Scientist: The target is the alpha subunit of glycyl-tRNA synthetase from Bacteroidota, possibly just one domain of it, and the binder is an antibody Fv.

Target: MDFKKTFLFFSFLAYCTFQAQTLNLYGGADQDQYLGCLNCDTFDKNSIWNKYSDYGNVYSSKSIWNTYGNYGSSYSTYSPWSSYASYPPVIVDQDGNFFGFLTLNTYKSERSELELAHILCKYHEDIKTDINGWYEKLFR

Starting design: VH: QVQLVQSGAEVKKPGASVKVSCKASGYTSTDFPIHWVRQAPGQGLEWMGWIAYDVGDTKYAPRLQDRVTMTRDTSTSTVYMELSSLRSEDTAVYYCARFQSVSDMYWGQGTTVTVSS VL: DVVMTQSPLSLPVTLGQPASISCKSSQSRLDDDEADIINWFQQRPGQSPRRLIYWVSKRASGVPDRFSGSGSGTDFTLKISRVEAEDVGVYYCMQSLDSVITFGQGTRLEIK

Predicted complex (target, then binder):
């Protein structure tokens, strides 16, 4: 039996049981459209902070930063940035735990109380013009 | 709490149409889409589609899209499912339901539609 | 079209024993950015369905912890750790994919 392989396996298992929470965004009327990872780094293909990803690109139909898209327009009922949206996206971790709706609609039942959700709601117009700068400010 | 109340049972002949209503009441009753699911006697559940109440967007099951229409009345918090060109195979209990991914799903009481000559 | 295949279709179980129901999708999500939107429902005769599990593994409100869900990709499982008399009914899995919802055929659970 390879002792090195066994030791690495135990170390890897211990590391994997640490709480490394990934916060994911899902939108659409039935909340099955993936909209990206809220706390992934700027190189992750799923990150809203990766301006080259489907979720961070201001021109992508899957991006909350696209002001002309279903998920980024301030007039869309599917967008976090509409103050009267009925179907804003939900924040869910990798285990399926619900952390509320990401929405400017303060009347939406179960609106997220996460600090990150508050920051995104407050600064979304600024963030979409300097995604990398805001990532460094929030996560350095 | 959300409550979904459906219209009463219907008996129809083949080739007719049926329109079933589903009235939502309670707190934030229109904040989520309404789904329609049917169940033929002794059979499983079949999803028919959903309607997003506030904007009227719809999605229909591909097998039914030529025959099903869902509408809403914004003044009464009511959605409607209409199924046309009825066949005996459309005999079923029709449910409306408010689906959302992270909370309880609310079901109407069901509406029996019988299609017989 | 997505097809959800349940196994077994009939499941006689001795009271107090575990039960396991399999659900296989004919189609998985096309890339890593789509969720496995899997629900499990219980339906007793003459009643509306009741949701037991959502998001593959999360128990719905009021559902006993003897019910658990698991799986990924195309293969999903509902487990009942200790079957009670009140668990008799038909169980359905459901997948949401590309905004289309598909139910499995149902598994009839009976006490033998």

What is the site like?

Colleague: It spans strands and loops that mix tyrosines with acidic residues. The structures, and whether each mutation strengthens, weakens or maintains binding, come from computation rather than measurement. HC and LC mark the binder's heavy and light chains, each numbered sequentially.

Scientist: Take HC aspartate 57 to phenylalanine. The aspartate hydrogen-bonds to target Tyr78. What happens?

Colleague: The mutant is a poorer predicted binder than the start. Its pose is uncertain, but phenylalanine cannot make that hydrogen bond, which may be the cost.

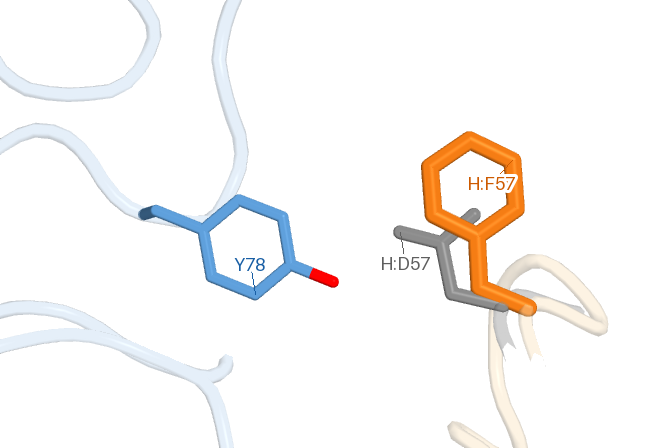
HC aspartate 57 to phenylalanine, overlaid on the earlier pose near target Tyr78, with the old side chain gray, the new orange and the target blue. The close-ups each come from a single predicted structure, whose polar contacts are dashed; a bond that most other predictions lack is treated as absent in the text.

Scientist: What about HC aspartate 31 to glutamine with LC tryptophan 55 to isoleucine? The aspartate has a backbone hydrogen bond to target Lys108, and the tryptophan lies against target Tyr26 and Val92.

Colleague: The pair comes out behind in the prediction. There is no reliable pose, and this mutant alone cannot apportion the blame.

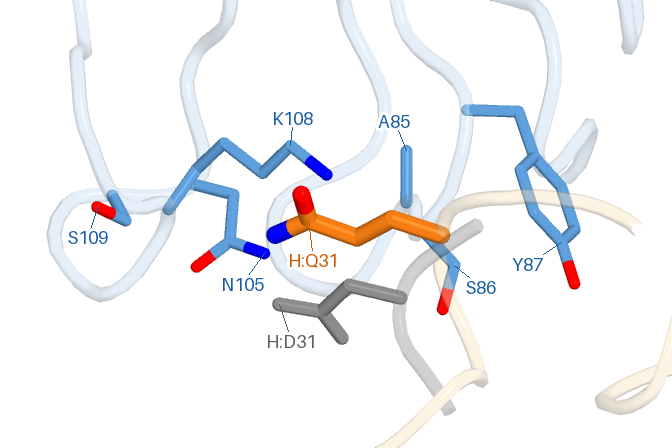
HC aspartate 31 to glutamine, overlaid on the earlier pose near target Ser86, Tyr87 and Lys108.

Scientist: And HC aspartate 31 to tyrosine, at that same contact with target Lys108?

Colleague: It is a poorer predicted binder, with its placement unresolved. A backbone bond needs no particular side chain, so the aspartate's charge or small size may be what matters.

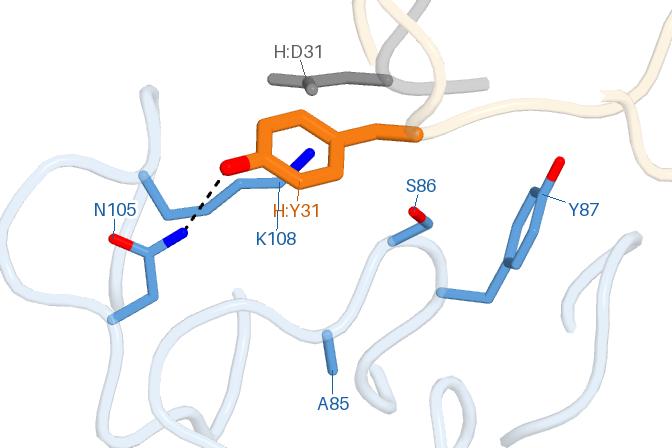
HC aspartate 31 to tyrosine, near target Ser86, Tyr87 and Lys108.

Scientist: How does HC aspartate 57 to isoleucine fare, replacing the partner of target Tyr78?

Colleague: The prediction puts it behind, without a dependable structure. Both hydrophobic replacements lose ground, which suggests the polar contact is useful.

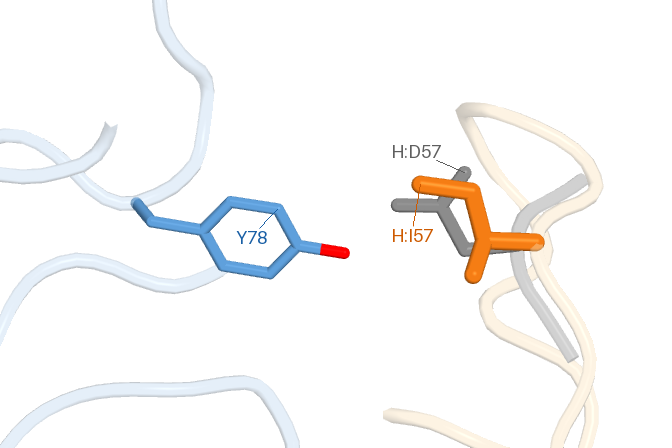
HC aspartate 57 to isoleucine, overlaid on the earlier pose beside target Tyr78.

Scientist: LC Ser99 makes a backbone hydrogen bond to target Asp32. What does LC serine 99 to glycine do?

Colleague: It gives a poorer predicted binder whose contacts cannot be read with confidence. Glycine retains the backbone atoms but may loosen the loop that presents them.

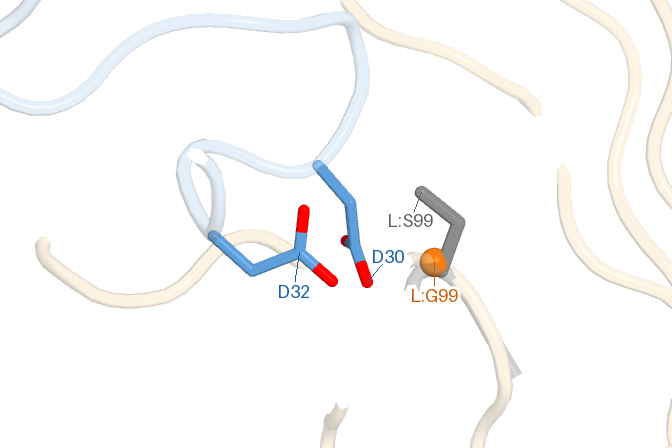
LC serine 99 to glycine, near target Asp30 and Asp32.

Scientist: And LC aspartate 98 to phenylalanine, where the aspartate only grazes target Asp32?

Colleague: That comes out behind in the prediction. No clear pose emerges, and so faint an original contact does not explain the loss.

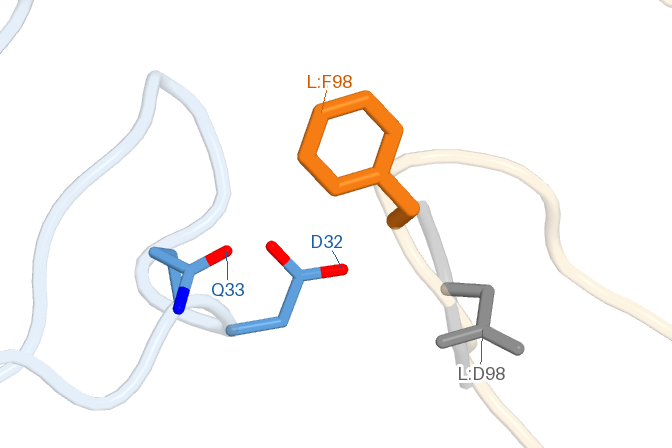
LC aspartate 98 to phenylalanine, near target Asp32 and Gln33.

Scientist: What about LC tryptophan 55 to isoleucine alone, against target Tyr26 and Val92?

Colleague: It suffices to make a poorer predicted binder, so the start remains the running best. The geometry is uncertain, but isoleucine probably cannot cover those strand residues as the broad indole ring does.

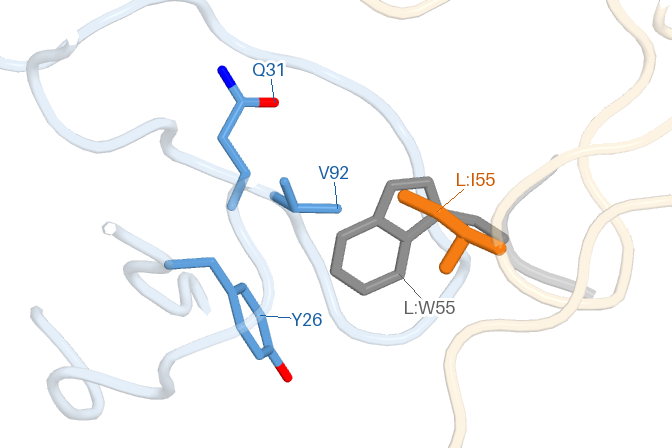
LC tryptophan 55 to isoleucine, overlaid on the earlier pose near target Tyr26, Gln31 and Val92.

Scientist: Consider LC glutamate 34 to proline, in CDR-L1. The glutamate just brushes target Tyr34.

Colleague: This is a far better predicted binder and becomes the running best. Proline rests against target Tyr34, while LC Ile37 gains contact with target Tyr26, and LC Trp55 with target Gly96. Proline's ring suits an aromatic surface and restricts the backbone, so it may settle the loop and its neighbours.

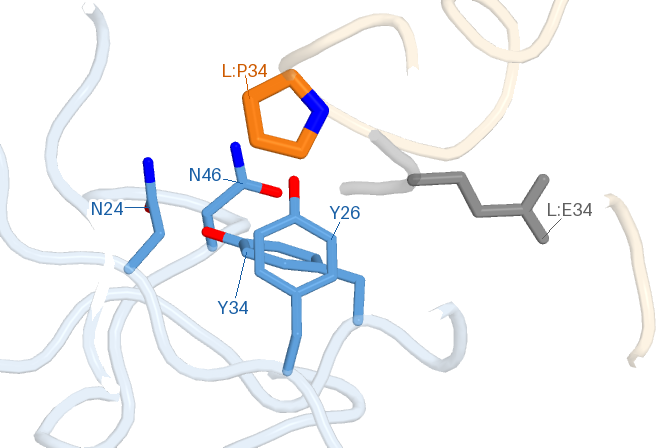
LC glutamate 34 to proline near target Tyr26 and Tyr34, with the old binder overlaid on the new pose.

Scientist: On that background, what of HC proline 33 to valine? This CDR-H1 proline sits against target Ala29 and Tyr87.

Colleague: The mutant comes out far ahead in the prediction, and valine is carried forward. It touches the same residues, but HC Asp31 gains contact with target Ser86 and a salt bridge to target Lys108, and HC Phe32 gains a backbone hydrogen bond to target Tyr87. Removing proline's constraint plausibly lets this loop fit more closely.

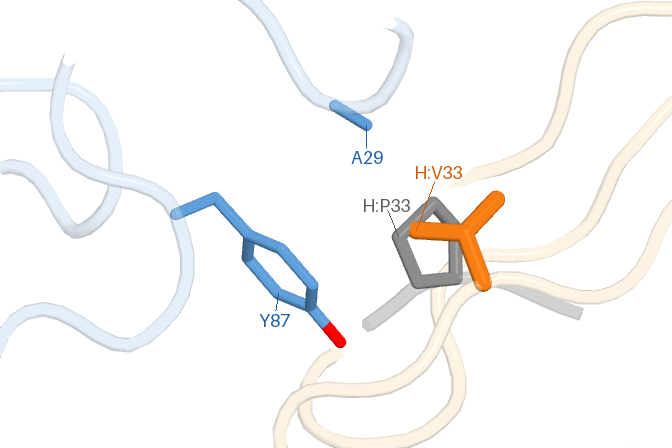
HC proline 33 to valine, beside target Ala29 and Tyr87.

Scientist: HC Ala52 also lies against target Tyr87. How does HC alanine 52 to isoleucine compare?

Colleague: It is a far poorer predicted binder than the running best. Isoleucine additionally reaches target Ala29 and Tyr78, and HC Asp54 gains a hydrogen bond to target Tyr87. However, HC Tyr53 loses its backbone bond to that tyrosine, HC Val55 loses its packing there, and HC Asp54 no longer rests against target Ser86. The extra bulk seems to displace CDR-H2.

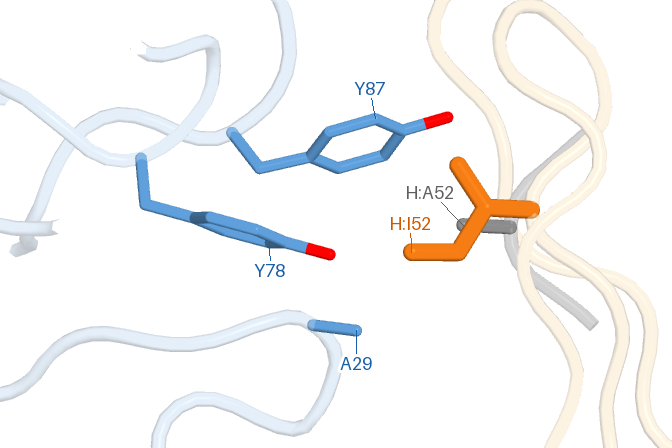
HC alanine 52 to isoleucine, among target Ala29, Tyr78 and Tyr87.

Scientist: Take HC aspartate 31 to asparagine with LC aspartate 32 to proline. The first aspartate touches target Ser86 and pairs with target Lys108; the second hardly reaches target Tyr55.

Colleague: Together they fall far behind in the prediction. Asparagine hydrogen-bonds to the backbone of target Ser86 and contacts both it and target Tyr87, but the salt bridge is gone. Proline only skims target Tyr34, Lys45, Asn46 and Tyr55. The lost charge pair is a plausible cause, though the proline could also contribute.

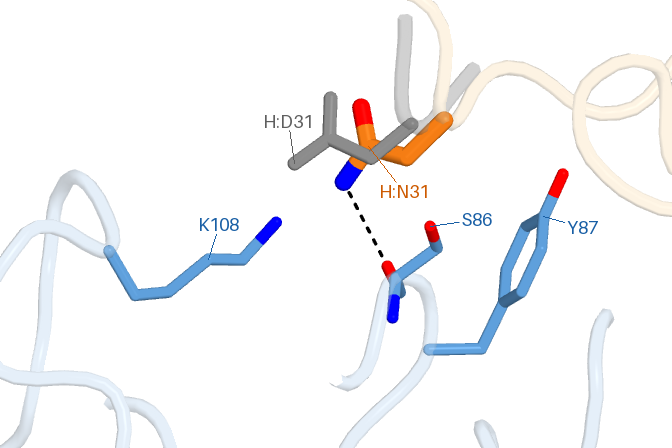
HC aspartate 31 to asparagine, near target Ser86, Tyr87 and Lys108.

Scientist: What about HC aspartate 54 to tyrosine? The aspartate nestles against target Ser86 and Tyr87, with a hydrogen bond to the serine and a backbone bond to the tyrosine.

Colleague: The result is a far poorer predicted binder. Contacts with target Tyr87 survive, but those with target Ser86 vanish, and HC Trp50 loses its hydrogen bond and packing with target Asp30. A new backbone bond from LC Asp32 to target Tyr55 apparently cannot compensate. A short polar side chain probably fits this spot better.

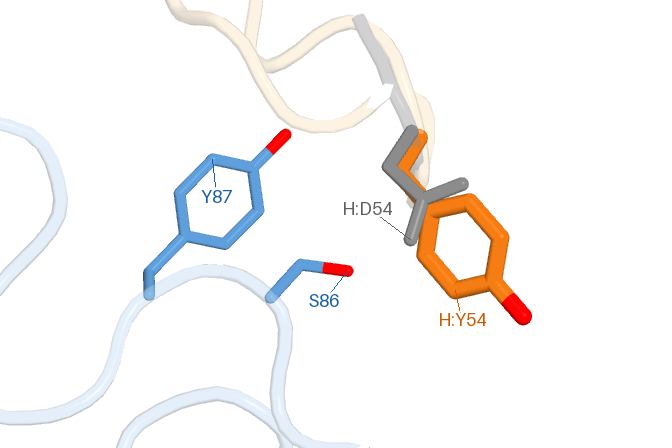
HC aspartate 54 to tyrosine, beside target Ser86 and Tyr87.

Scientist: And HC phenylalanine 99 to lysine with LC aspartate 33 to asparagine? The CDR-H3 phenylalanine has no consistent target contact, and the aspartate leans on target Tyr34.

Colleague: This mutant comes out ahead in the prediction, and both mutations join the running best. Lysine forms a salt bridge with target Asp30 and hydrogen-bonds to its backbone, while HC His35 replaces HC Trp50 as another hydrogen-bond partner of that residue. Asparagine stays against target Tyr34. The new charge pair could explain the gain, but neither mutation is assessed alone.

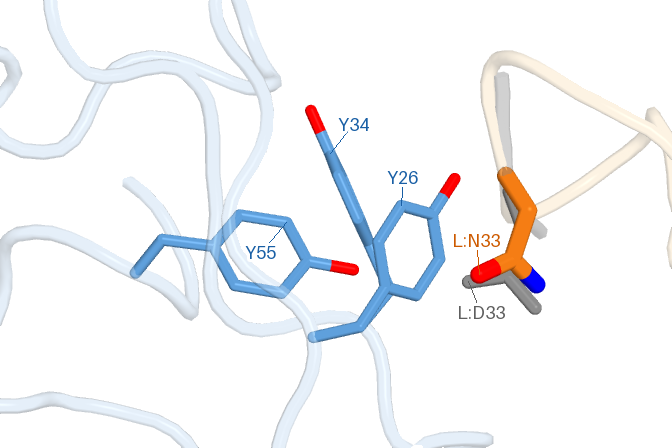
LC aspartate 33 to asparagine, near target Tyr26, Tyr34 and Tyr55.

Scientist: How about HC threonine 30 to leucine with HC phenylalanine 32 to valine? The threonine grazes target Tyr87, and the phenylalanine has a backbone hydrogen bond to it.

Colleague: They come out about level in the prediction, so neither is kept. Both new residues make backbone bonds to target Tyr87, while LC Asn33 loses its packing against target Tyr34. The gain and loss may cancel.

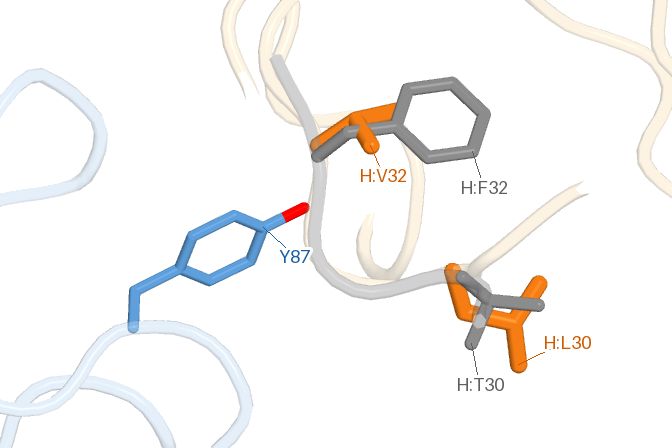
HC phenylalanine 32 to valine and HC threonine 30 to leucine, beside target Tyr87.

Scientist: Consider HC tryptophan 50 to arginine with HC valine 55 to aspartate. The tryptophan covers target Ala29 and Asp30, and the valine touches target Thr77.

Colleague: That makes a poorer predicted binder. Arginine forms a salt bridge with target Asp30, which also gains a hydrogen bond from LC Ser99, and the new aspartate hydrogen-bonds to target Tyr78. But HC Lys99 loses its salt bridge and HC Asp57 its hydrogen bond. The newcomers seem to compete for partners already served while giving up packing.

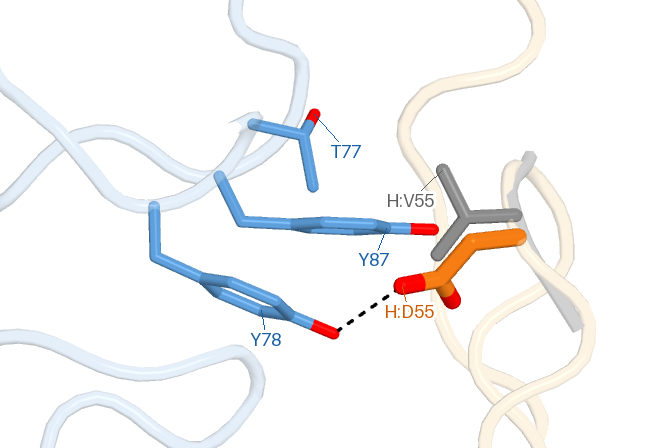
HC valine 55 to aspartate, near target Thr77, Tyr78 and Tyr87.

Scientist: What does LC serine 96 to arginine do? The serine hydrogen-bonds to target Asp32.

Colleague: Predicted binding is about unchanged, and the running best stands. Arginine turns to target Asp30 instead, with packing, a salt bridge and a hydrogen bond to its backbone. That looks like an even trade, perhaps because HC Lys99 already pairs with that charge.

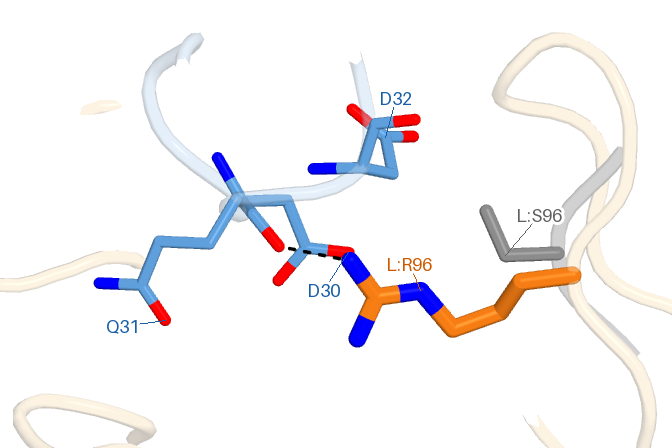
LC serine 96 to arginine, near target Asp30, Gln31 and Asp32.

Scientist: Which design ranks highest overall?

Colleague: The one combining LC glutamate 34 to proline, HC proline 33 to valine, HC phenylalanine 99 to lysine and LC aspartate 33 to asparagine. It is a far better predicted binder than the start, with a confidently modelled interface.

Its sequence: VH: QVQLVQSGAEVKKPGASVKVSCKASGYTSTDFVIHWVRQAPGQGLEWMGWIAYDVGDTKYAPRLQDRVTMTRDTSTSTVYMELSSLRSEDTAVYYCARKQSVSDMYWGQGTTVTVSS VL: DVVMTQSPLSLPVTLGQPASISCKSSQSRLDDNPADIINWFQQRPGQSPRRLIYWVSKRASGVPDRFSGSGSGTDFTLKISRVEAEDVGVYYCMQSLDSVITFGQGTRLEIK

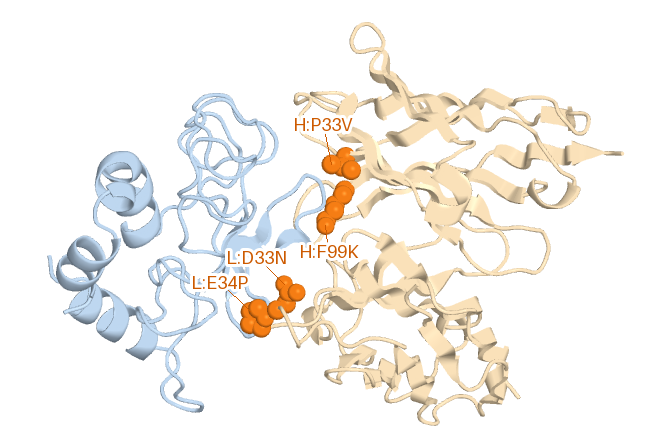
The whole final complex, with the target pale blue, the binder pale orange and side chains that differ from the start as orange spheres.

Scientist: So what does this target want from a binder?

Colleague: The predictions favor proline at LC 34 against target Tyr34, valine over proline at HC 33 beside target Ala29 and Tyr87, and a broad aromatic at LC 55 over target Tyr26 and Val92. They favor aspartates at HC 31, 54 and 57, facing target Lys108, Ser86 and Tyr78 respectively. Lysine at HC 99 appears to suit target Asp30, with the caveat that it comes together with LC Asn33.

They argue against extra bulk at HC 52 or 54, hydrophobic residues at HC 57, phenylalanine at LC 98 and glycine at LC 99. They also favor keeping the packing of HC Trp50 and Val55 over swapping both for charges that compete with existing bonds.